The target was GTP cyclohydrolase from Helicobacter, possibly a single domain of it: MNKLFLIKITYIKPIEIVEKIRPMHRDYLKEGYKNKLLLLSGPHKEYNNKLGGIIIGKFKDMAQADNFAKNDPFYLNQTATYEIIEFEAVLFDNTLEKLFCNE

The starting binder was a nanobody, numbered sequentially along its chain: QVQLVESGGGLVQAGGSLRLSCAASGFTISKTMMHWYRQAPGKEREWVAAITVGGDLTHYADSVKGRFTISRDNAKNTVYLQMNSLKPEDTAVYYCNVALEETTFTFKDYWGQGTQVTVSS

Co-folded model of the target and the binder:
């Protein structure tokens, strides 16, 4: 059974470098959606003077989530750091039930 | 031990050219994104150029685009910055930089000591 993970990306390079890598990152995420690993992703608003993004995905375990992050172009080019948190969908809108409860 | 050593700086007339070198040891440059930064007197350090991991994709700050070229020689573990059509505003100490993973998902920046470039009018 696949589990839910939040992956929080925090940029550690200047924004102009992040913008150069972002197209490759987005292409990589498109493959994650095609492989049915990702549910939702996007850049977050500035928080604690830092920029970054959030990814919500379904992975078998933490090891699979870690491996997904380590193949991200932002990781491969030392452009961002990552926090990965497993969580449980205890309460959710009924329209999301199929996404969280399959498998 | 990780070390970056810049060389090739000097005094040059406006319109001239210089080639900077950054010799790296303690890690493999082909597996990292490599950067050049510069710092003019009284100013903050600013990013100049980068070359991506695993390829020859290169990126430049607007102020140097079309004049500077970053490259690398993986066999020599060395990064270069070819600087053409130099202007007095390019006067700065130039630094080579890499971020290497210290623990899972944490990176530490390494810097060289820098090489001085002075462009006279």

The site on the target comprised helical residues (E16, I17, K20, I21, D66, A69, K70 and Y75 to N77), strand residues (A80 to Y82 and I84) and loop residues (I12 to P14 and Q78). The binder's CDR1 and CDR2 lay mainly against the target's I17, I21 and N77, while CDR3 reached from K13 across to Y75 and Y82. All structures and outcomes here are computed predictions, plausible but untested by experiment. Substituted residues always belong to the binder, and the partners they touch to the target.

The first trial combined T52H and H59D in CDR2 with A99Q in CDR3. T52 had grazed I21 and N77, H59 had rested on K20, and A99 on Q78. The predicted effect was negative. No reliable pose emerged, so the contacts could not explain the loss.

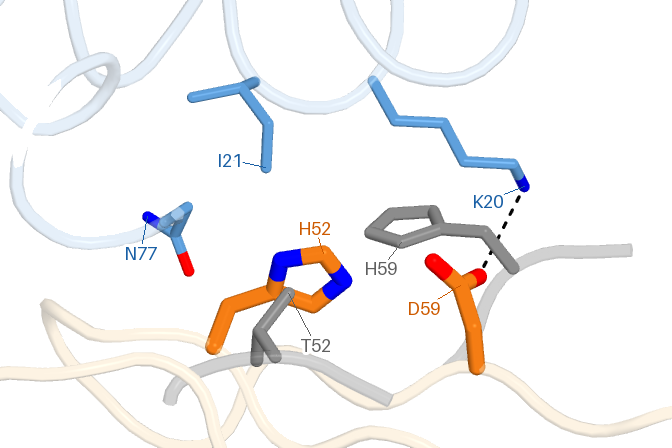
H59D and T52H near the target's K20, I21 and N77, with old side chains gray, new ones orange and target residues blue. Each close-up shows one of several predicted models, with close polar atoms joined by dashes; the text goes by what most predictions agree on, which may be fewer bonds.

The next trial applied K31Y, H35Q and V53W to the starting design. K31 had brushed L76 and Q78, H35 had lain against I17, and V53 had contacted L76 and N77, hydrogen bonding to the latter through backbone. The variant was expected to be a weaker binder. Its placement was uncertain, though two new aromatic side chains may have been hard to accommodate.

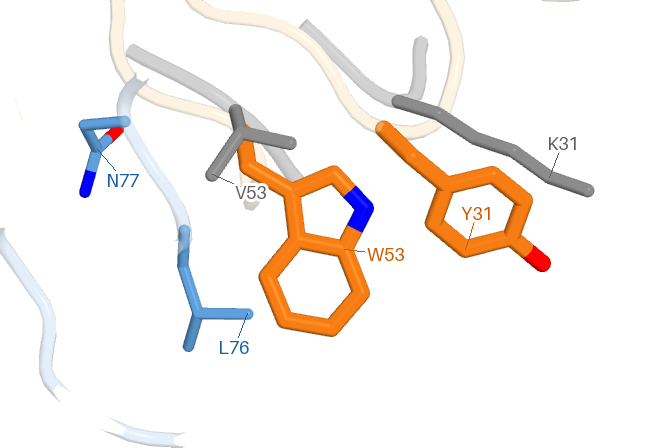
V53W and K31Y beside the target's L76 and N77.

M33A, V53P and F105L followed. M33 had covered I17, I21 and N77 and made a backbone hydrogen bond to Q78, V53 had adjoined L76 and N77, and F105 had occupied a patch formed by A69, K70, Y75, Y82 and I84. The modelled interface deteriorated, leaving no dependable pose. Proline lacks an amide hydrogen and might have disturbed the backbone bond to N77.

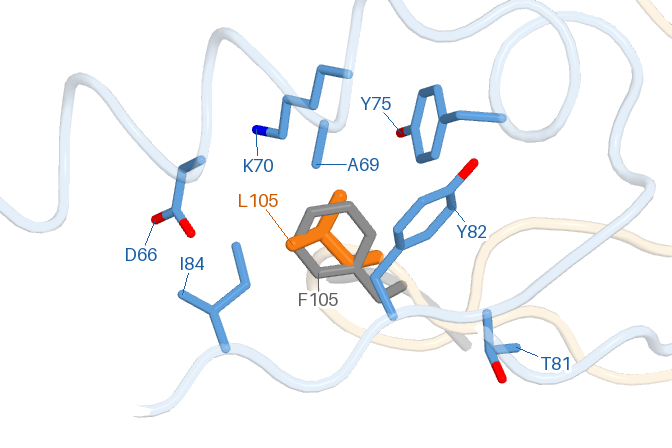
F105L among the target's A69, K70, Y75, Y82 and I84.

T32V alone altered a CDR1 threonine that only skimmed Q78. It was predicted to boost binding and became the best design so far. Valine settled against Q78, probably because a methyl group suited the glutamine's aliphatic stem better than the hydroxyl it replaced.

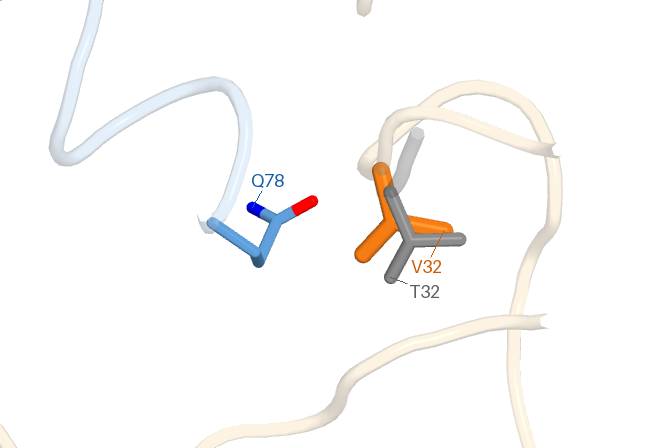
T32V next to the target's Q78.

On this background, M33L, L57A and A99I changed the residues touching the I17, I21 and N77 surface, M24 and Q78, respectively. The result was a large predicted loss, and the variant could not be placed with confidence. Position 99 had now been enlarged in two losing variants, hinting at limited room.

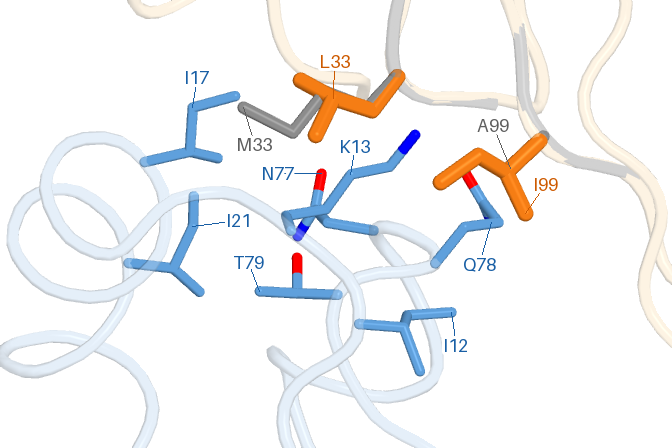
M33L and A99I, overlaid on the earlier pose, near the target's I17, I21, N77 and Q78.

Another trial joined L57I, at the M24 contact, to T104R and F105R in CDR3, where T104 had grazed K70 and F105 had filled the patch around Y82. These were predicted to diminish binding. Both arginines formed salt bridges with D66, but position 105 lost A69 and K70, I57 scarcely reached M24, and the binder's E101 no longer lay against Y75. The new charge pairs apparently did not repay the lost packing.

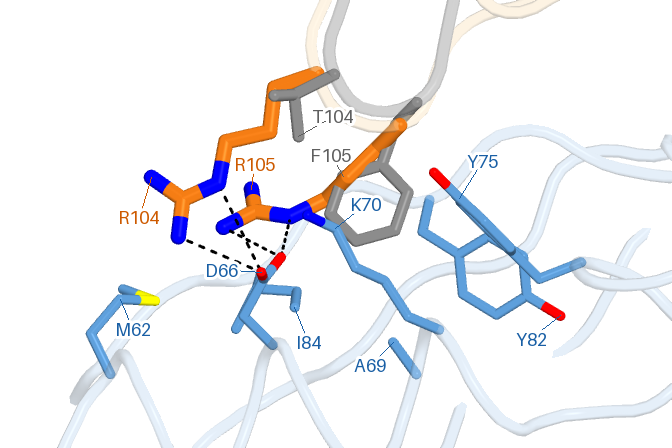
F105R and T104R with the target's D66, K70, Y75 and Y82.

V53R, E101T and D109E addressed three polar contacts: the backbone bond from V53 to N77, the hydrogen bond from E101 to Y75, and the salt bridge from D109 to K13. The modelled interface worsened. Without a trustworthy pose, the cause remained open.

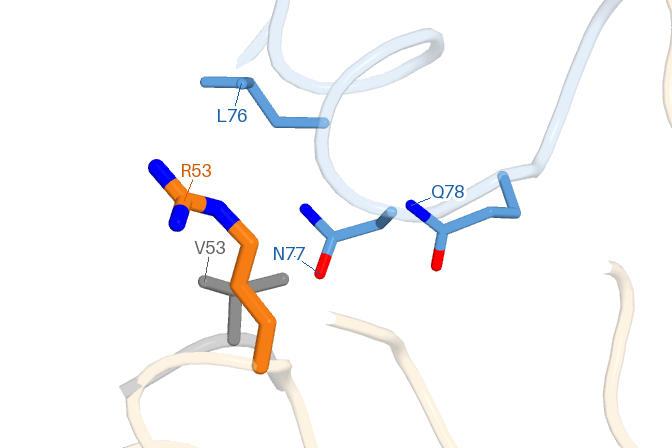
V53R beside the target's L76, N77 and Q78.

M33E was tried alone, replacing the methionine that lay over I17, I21 and N77. This variant was expected to be a much weaker binder. No convincing pose was found, but a carboxylate between two isoleucines would probably shed water without gaining a compensating partner.

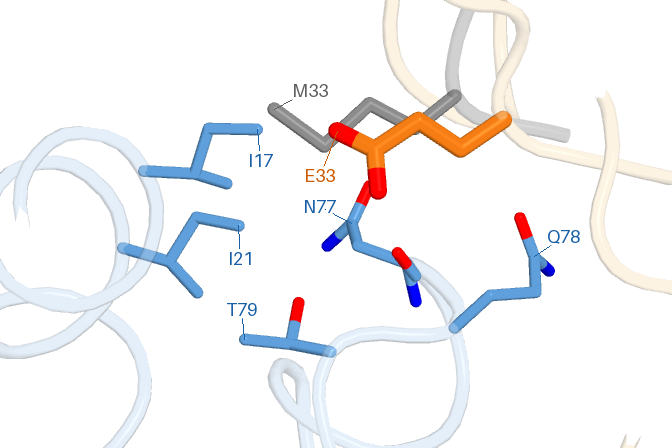
M33E facing the target's I17, I21 and N77.

T52Q, V53T and A99K came next. T52 had lightly touched I21, M24 and N77, V53 had bonded to N77, and A99 had abutted Q78. The predicted effect was strongly negative. The binder had no well-defined position, although the failure of a third larger residue at 99 was consistent with crowding.

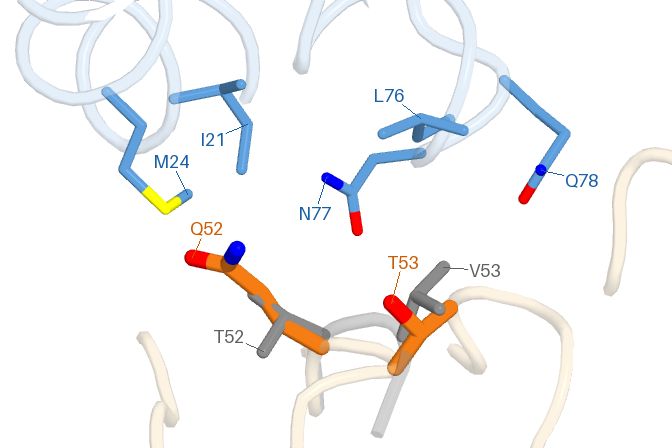
T52Q and V53T, overlaid on the earlier pose, near the target's I21, M24 and N77.

The following trial combined M33A and V53L, both at N77, with T103R at a CDR3 position lacking a steady partner. It gave a predicted gain and became the best design so far. A33 gave up I17 and I21 but kept N77 and the backbone bond to Q78, L53 retained its bond to N77, and R103 remained free. The binder's A50 and H59 now reached I17, and its H35 reached K13. Removing methionine may have let these neighbors approach, although M33A had earlier appeared in a losing combination.

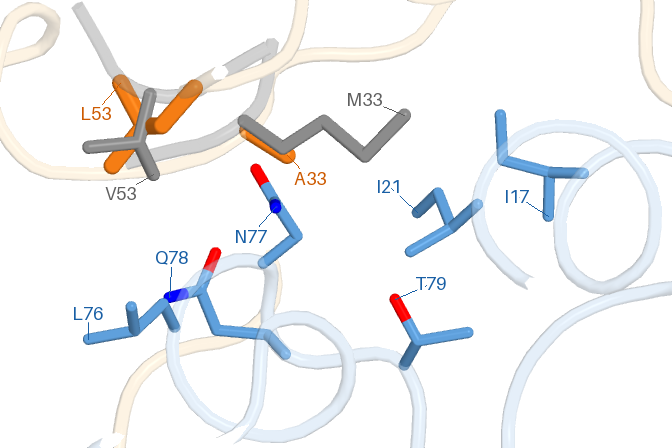
M33A and V53L with the target's I17, I21, N77 and Q78.

From this design, V32F, L53N and E101V replaced residues engaging Q78, N77 and Y75. The modelled interface deteriorated sharply. F32 now grazed P23, N53 hydrogen bonded to R26 and V101 met M24, suggesting that the binder had shifted away from its original partners.

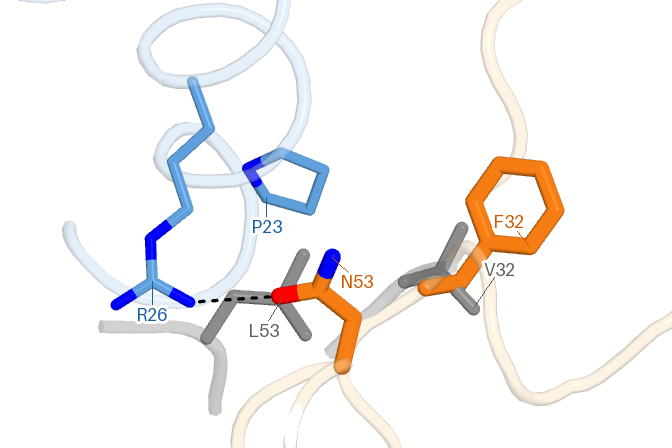
L53N and V32F near the target's P23 and R26, with the old binder overlaid on the new pose.

T52N, G55D and D109G were then tested. T52 had rested on N77, G55 had no lasting contact, and D109 had paired with K13. A large predicted loss followed. N52 still touched N77 and D55 found no partner, while the salt bridge vanished along with the recently gained contacts to K13 and I17. Losing that charge pair may have loosened the whole edge.

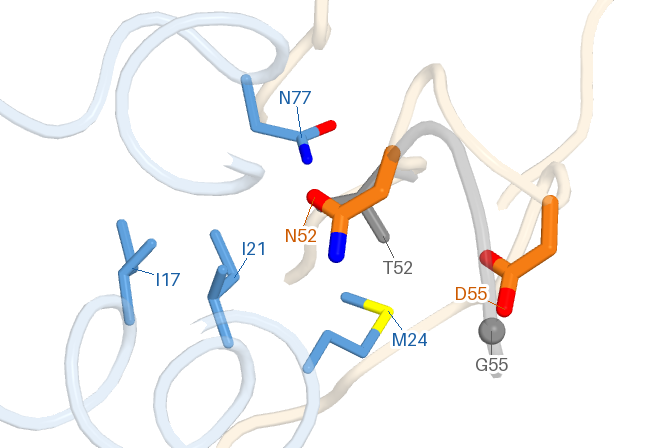
T52N and G55D near the target's I17, I21, M24 and N77.

Within CDR3, F105L, T106I and D109E changed the occupant of the Y82 patch, its unengaged neighbor and the partner of K13. The predicted effect was positive, and the variant became the best design so far. L105 kept the patch, apart from D66, and formed a backbone-to-backbone hydrogen bond with Y82. I106 packed against T81, E109 preserved the salt bridge, and the binder's T104 and F107 gained K70 and A80. The loop probably sat better along the target's strand, though F105L and D109E had each featured in a loss and neither could be credited alone.

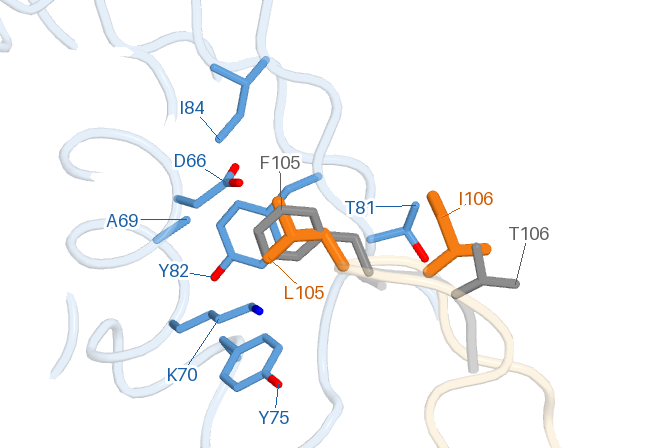
F105L and T106I along the target's T81, Y82 and I84.

K31G, T52A and A99I were introduced into that design, where K31 skirted L76 and Q78, T52 touched N77 and A99 touched Q78. They were predicted to diminish binding greatly. No credible pose remained, and once again a larger residue at 99 accompanied the loss.

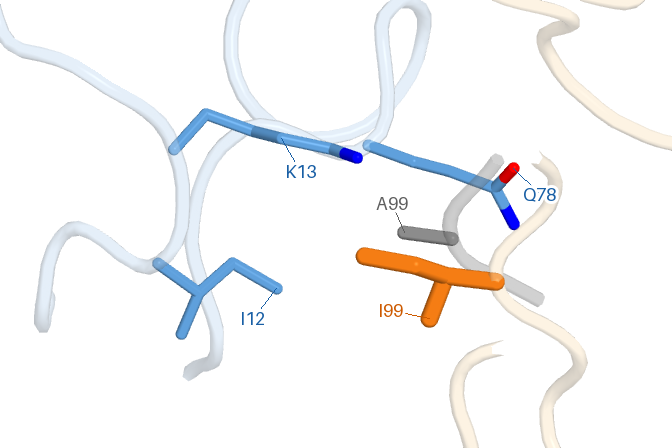
A99I near the target's I12, K13 and Q78.

K31E and T52Y revisited two of those positions, together with N97W, which replaced a CDR3 asparagine hydrogen bonded to K13. The variant was expected to bind far more weakly. Its pose was unresolved, but tryptophan could not readily accept the lysine's hydrogen bond, and either aromatic might have been too bulky.

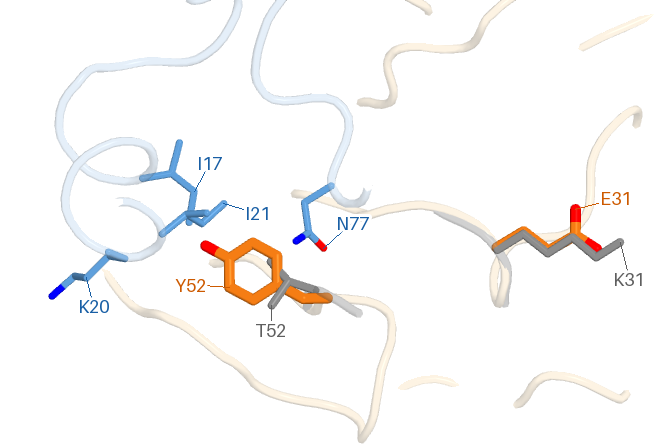
T52Y and K31E, overlaid on the earlier pose, near the target's I17, K20, I21 and N77.

T52L, at the N77 contact, was combined with E102V and K108E, two CDR3 positions without steady partners. The modelled interface improved, making this the best design so far. L52 touched I21 as well as N77, while V102 and E108 stayed unengaged, and contacts from the binder's L53 to L76, L57 to M24 and A99 to Q78 lapsed. Leucine plausibly offered the right nonpolar reach for I21, although the two charge changes may also have contributed.

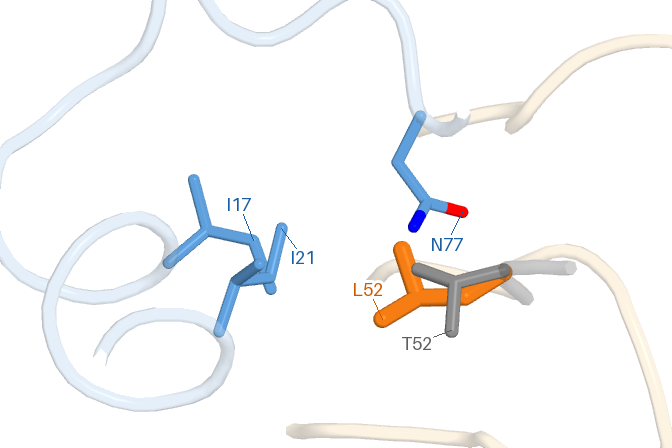
T52L beside the target's I17, I21 and N77.

F107Q alone replaced a CDR3 ring that lay against I12, Y75 and Q78, at a position making a backbone hydrogen bond to T81. It brought a predicted loss. Glutamine retained everything except Y75, suggesting that nonpolar contact with the tyrosine mattered.

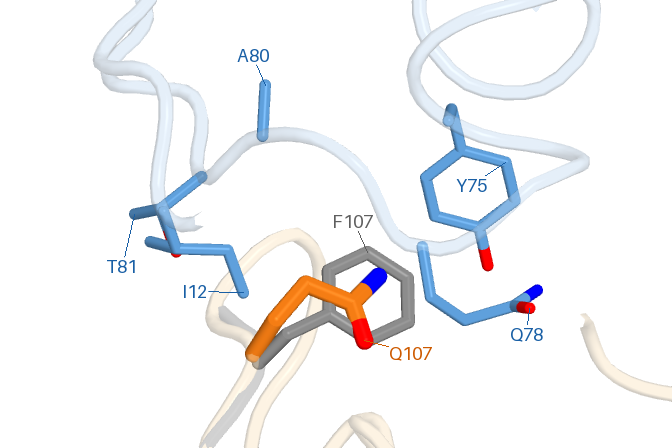
F107Q among the target's I12, Y75, Q78 and T81.

K31R, L105Y and F107G altered a marginal contact with Q78 and the two CDR3 side chains touching Y75. The predicted effect was severely negative, and the binder could not be positioned reliably. Glycine removed the side chain at 107 altogether, and tyrosine may have fitted poorly at 105.

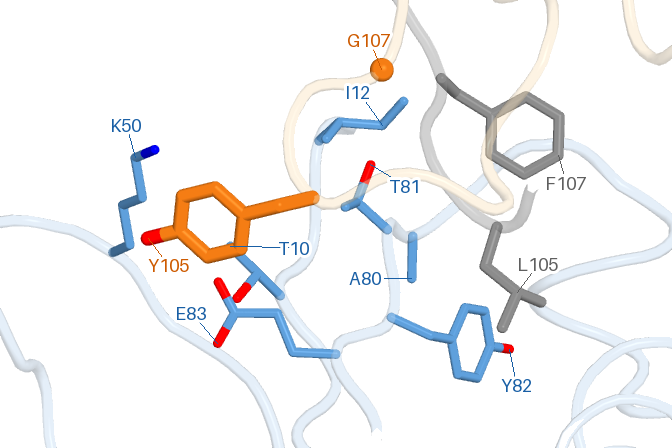
L105Y and F107G, overlaid on the earlier pose, near the target's I12, T81 and Y82.

L105I, I106F and F107I exchanged hydrophobic residues at the Y82 patch, at T81 and between I12 and Y75. This was expected to be a far weaker binder. I107 kept its partners, but I105 lost A69 and Y75, F106 hardly reached T81, and the binder lost both E101's packing against Y75 and T104's bond to K70. Shape evidently mattered beyond hydrophobicity.

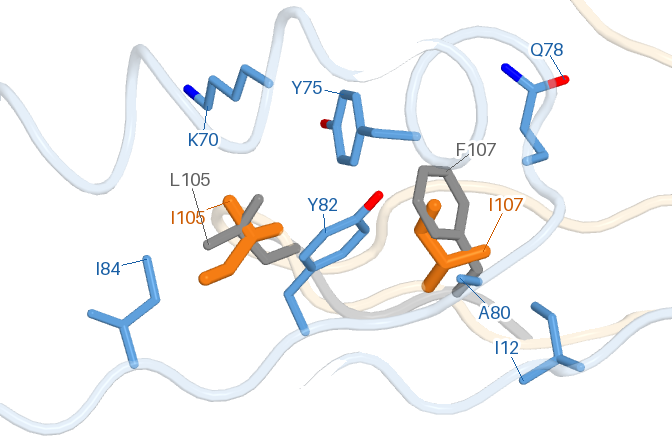
L105I and F107I with the target's I12, K70, Y75 and Y82.

The best design overall carried T32V, M33A, T52L, V53L, E102V, T103R, F105L, T106I, K108E and D109E. Its interface was modelled with confidence, and it was predicted to bind far better than the starting nanobody: QVQLVESGGGLVQAGGSLRLSCAASGFTISKVAMHWYRQAPGKEREWVAAILLGGDLTHYADSVKGRFTISRDNAKNTVYLQMNSLKPEDTAVYYCNVALEVRTLIFEEYWGQGTQVTVSS

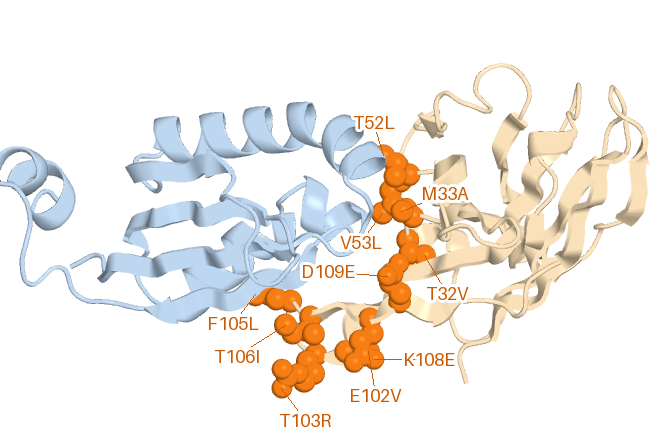
The final complex, with the target pale blue, the binder pale orange and side chains differing from the start as orange spheres.

The predictions favored a CDR3 fitted closely along the target's T81 and Y82, with leucine at 105 in the patch extending to A69 and I84, isoleucine at 106 against T81, and phenylalanine at 107 against I12 and Y75. Around this core, they favored an acid at 109 and asparagine at 97 for the target's K13, glutamate at 101 for Y75, and threonine at 104 for K70. In CDR1 and CDR2, the preferred residues were nonpolar: valine at 32 against Q78, alanine at 33, and leucines at 52 and 53, preserving backbone bonds to N77 and Q78, while the binder's H35, W47, A50 and H59 covered I17. The predictions argued against an acid at 33, loss of the ring at 107 and, less certainly because the substitutions came in groups, a larger residue at 99 or new salt bridges bought at the expense of packing.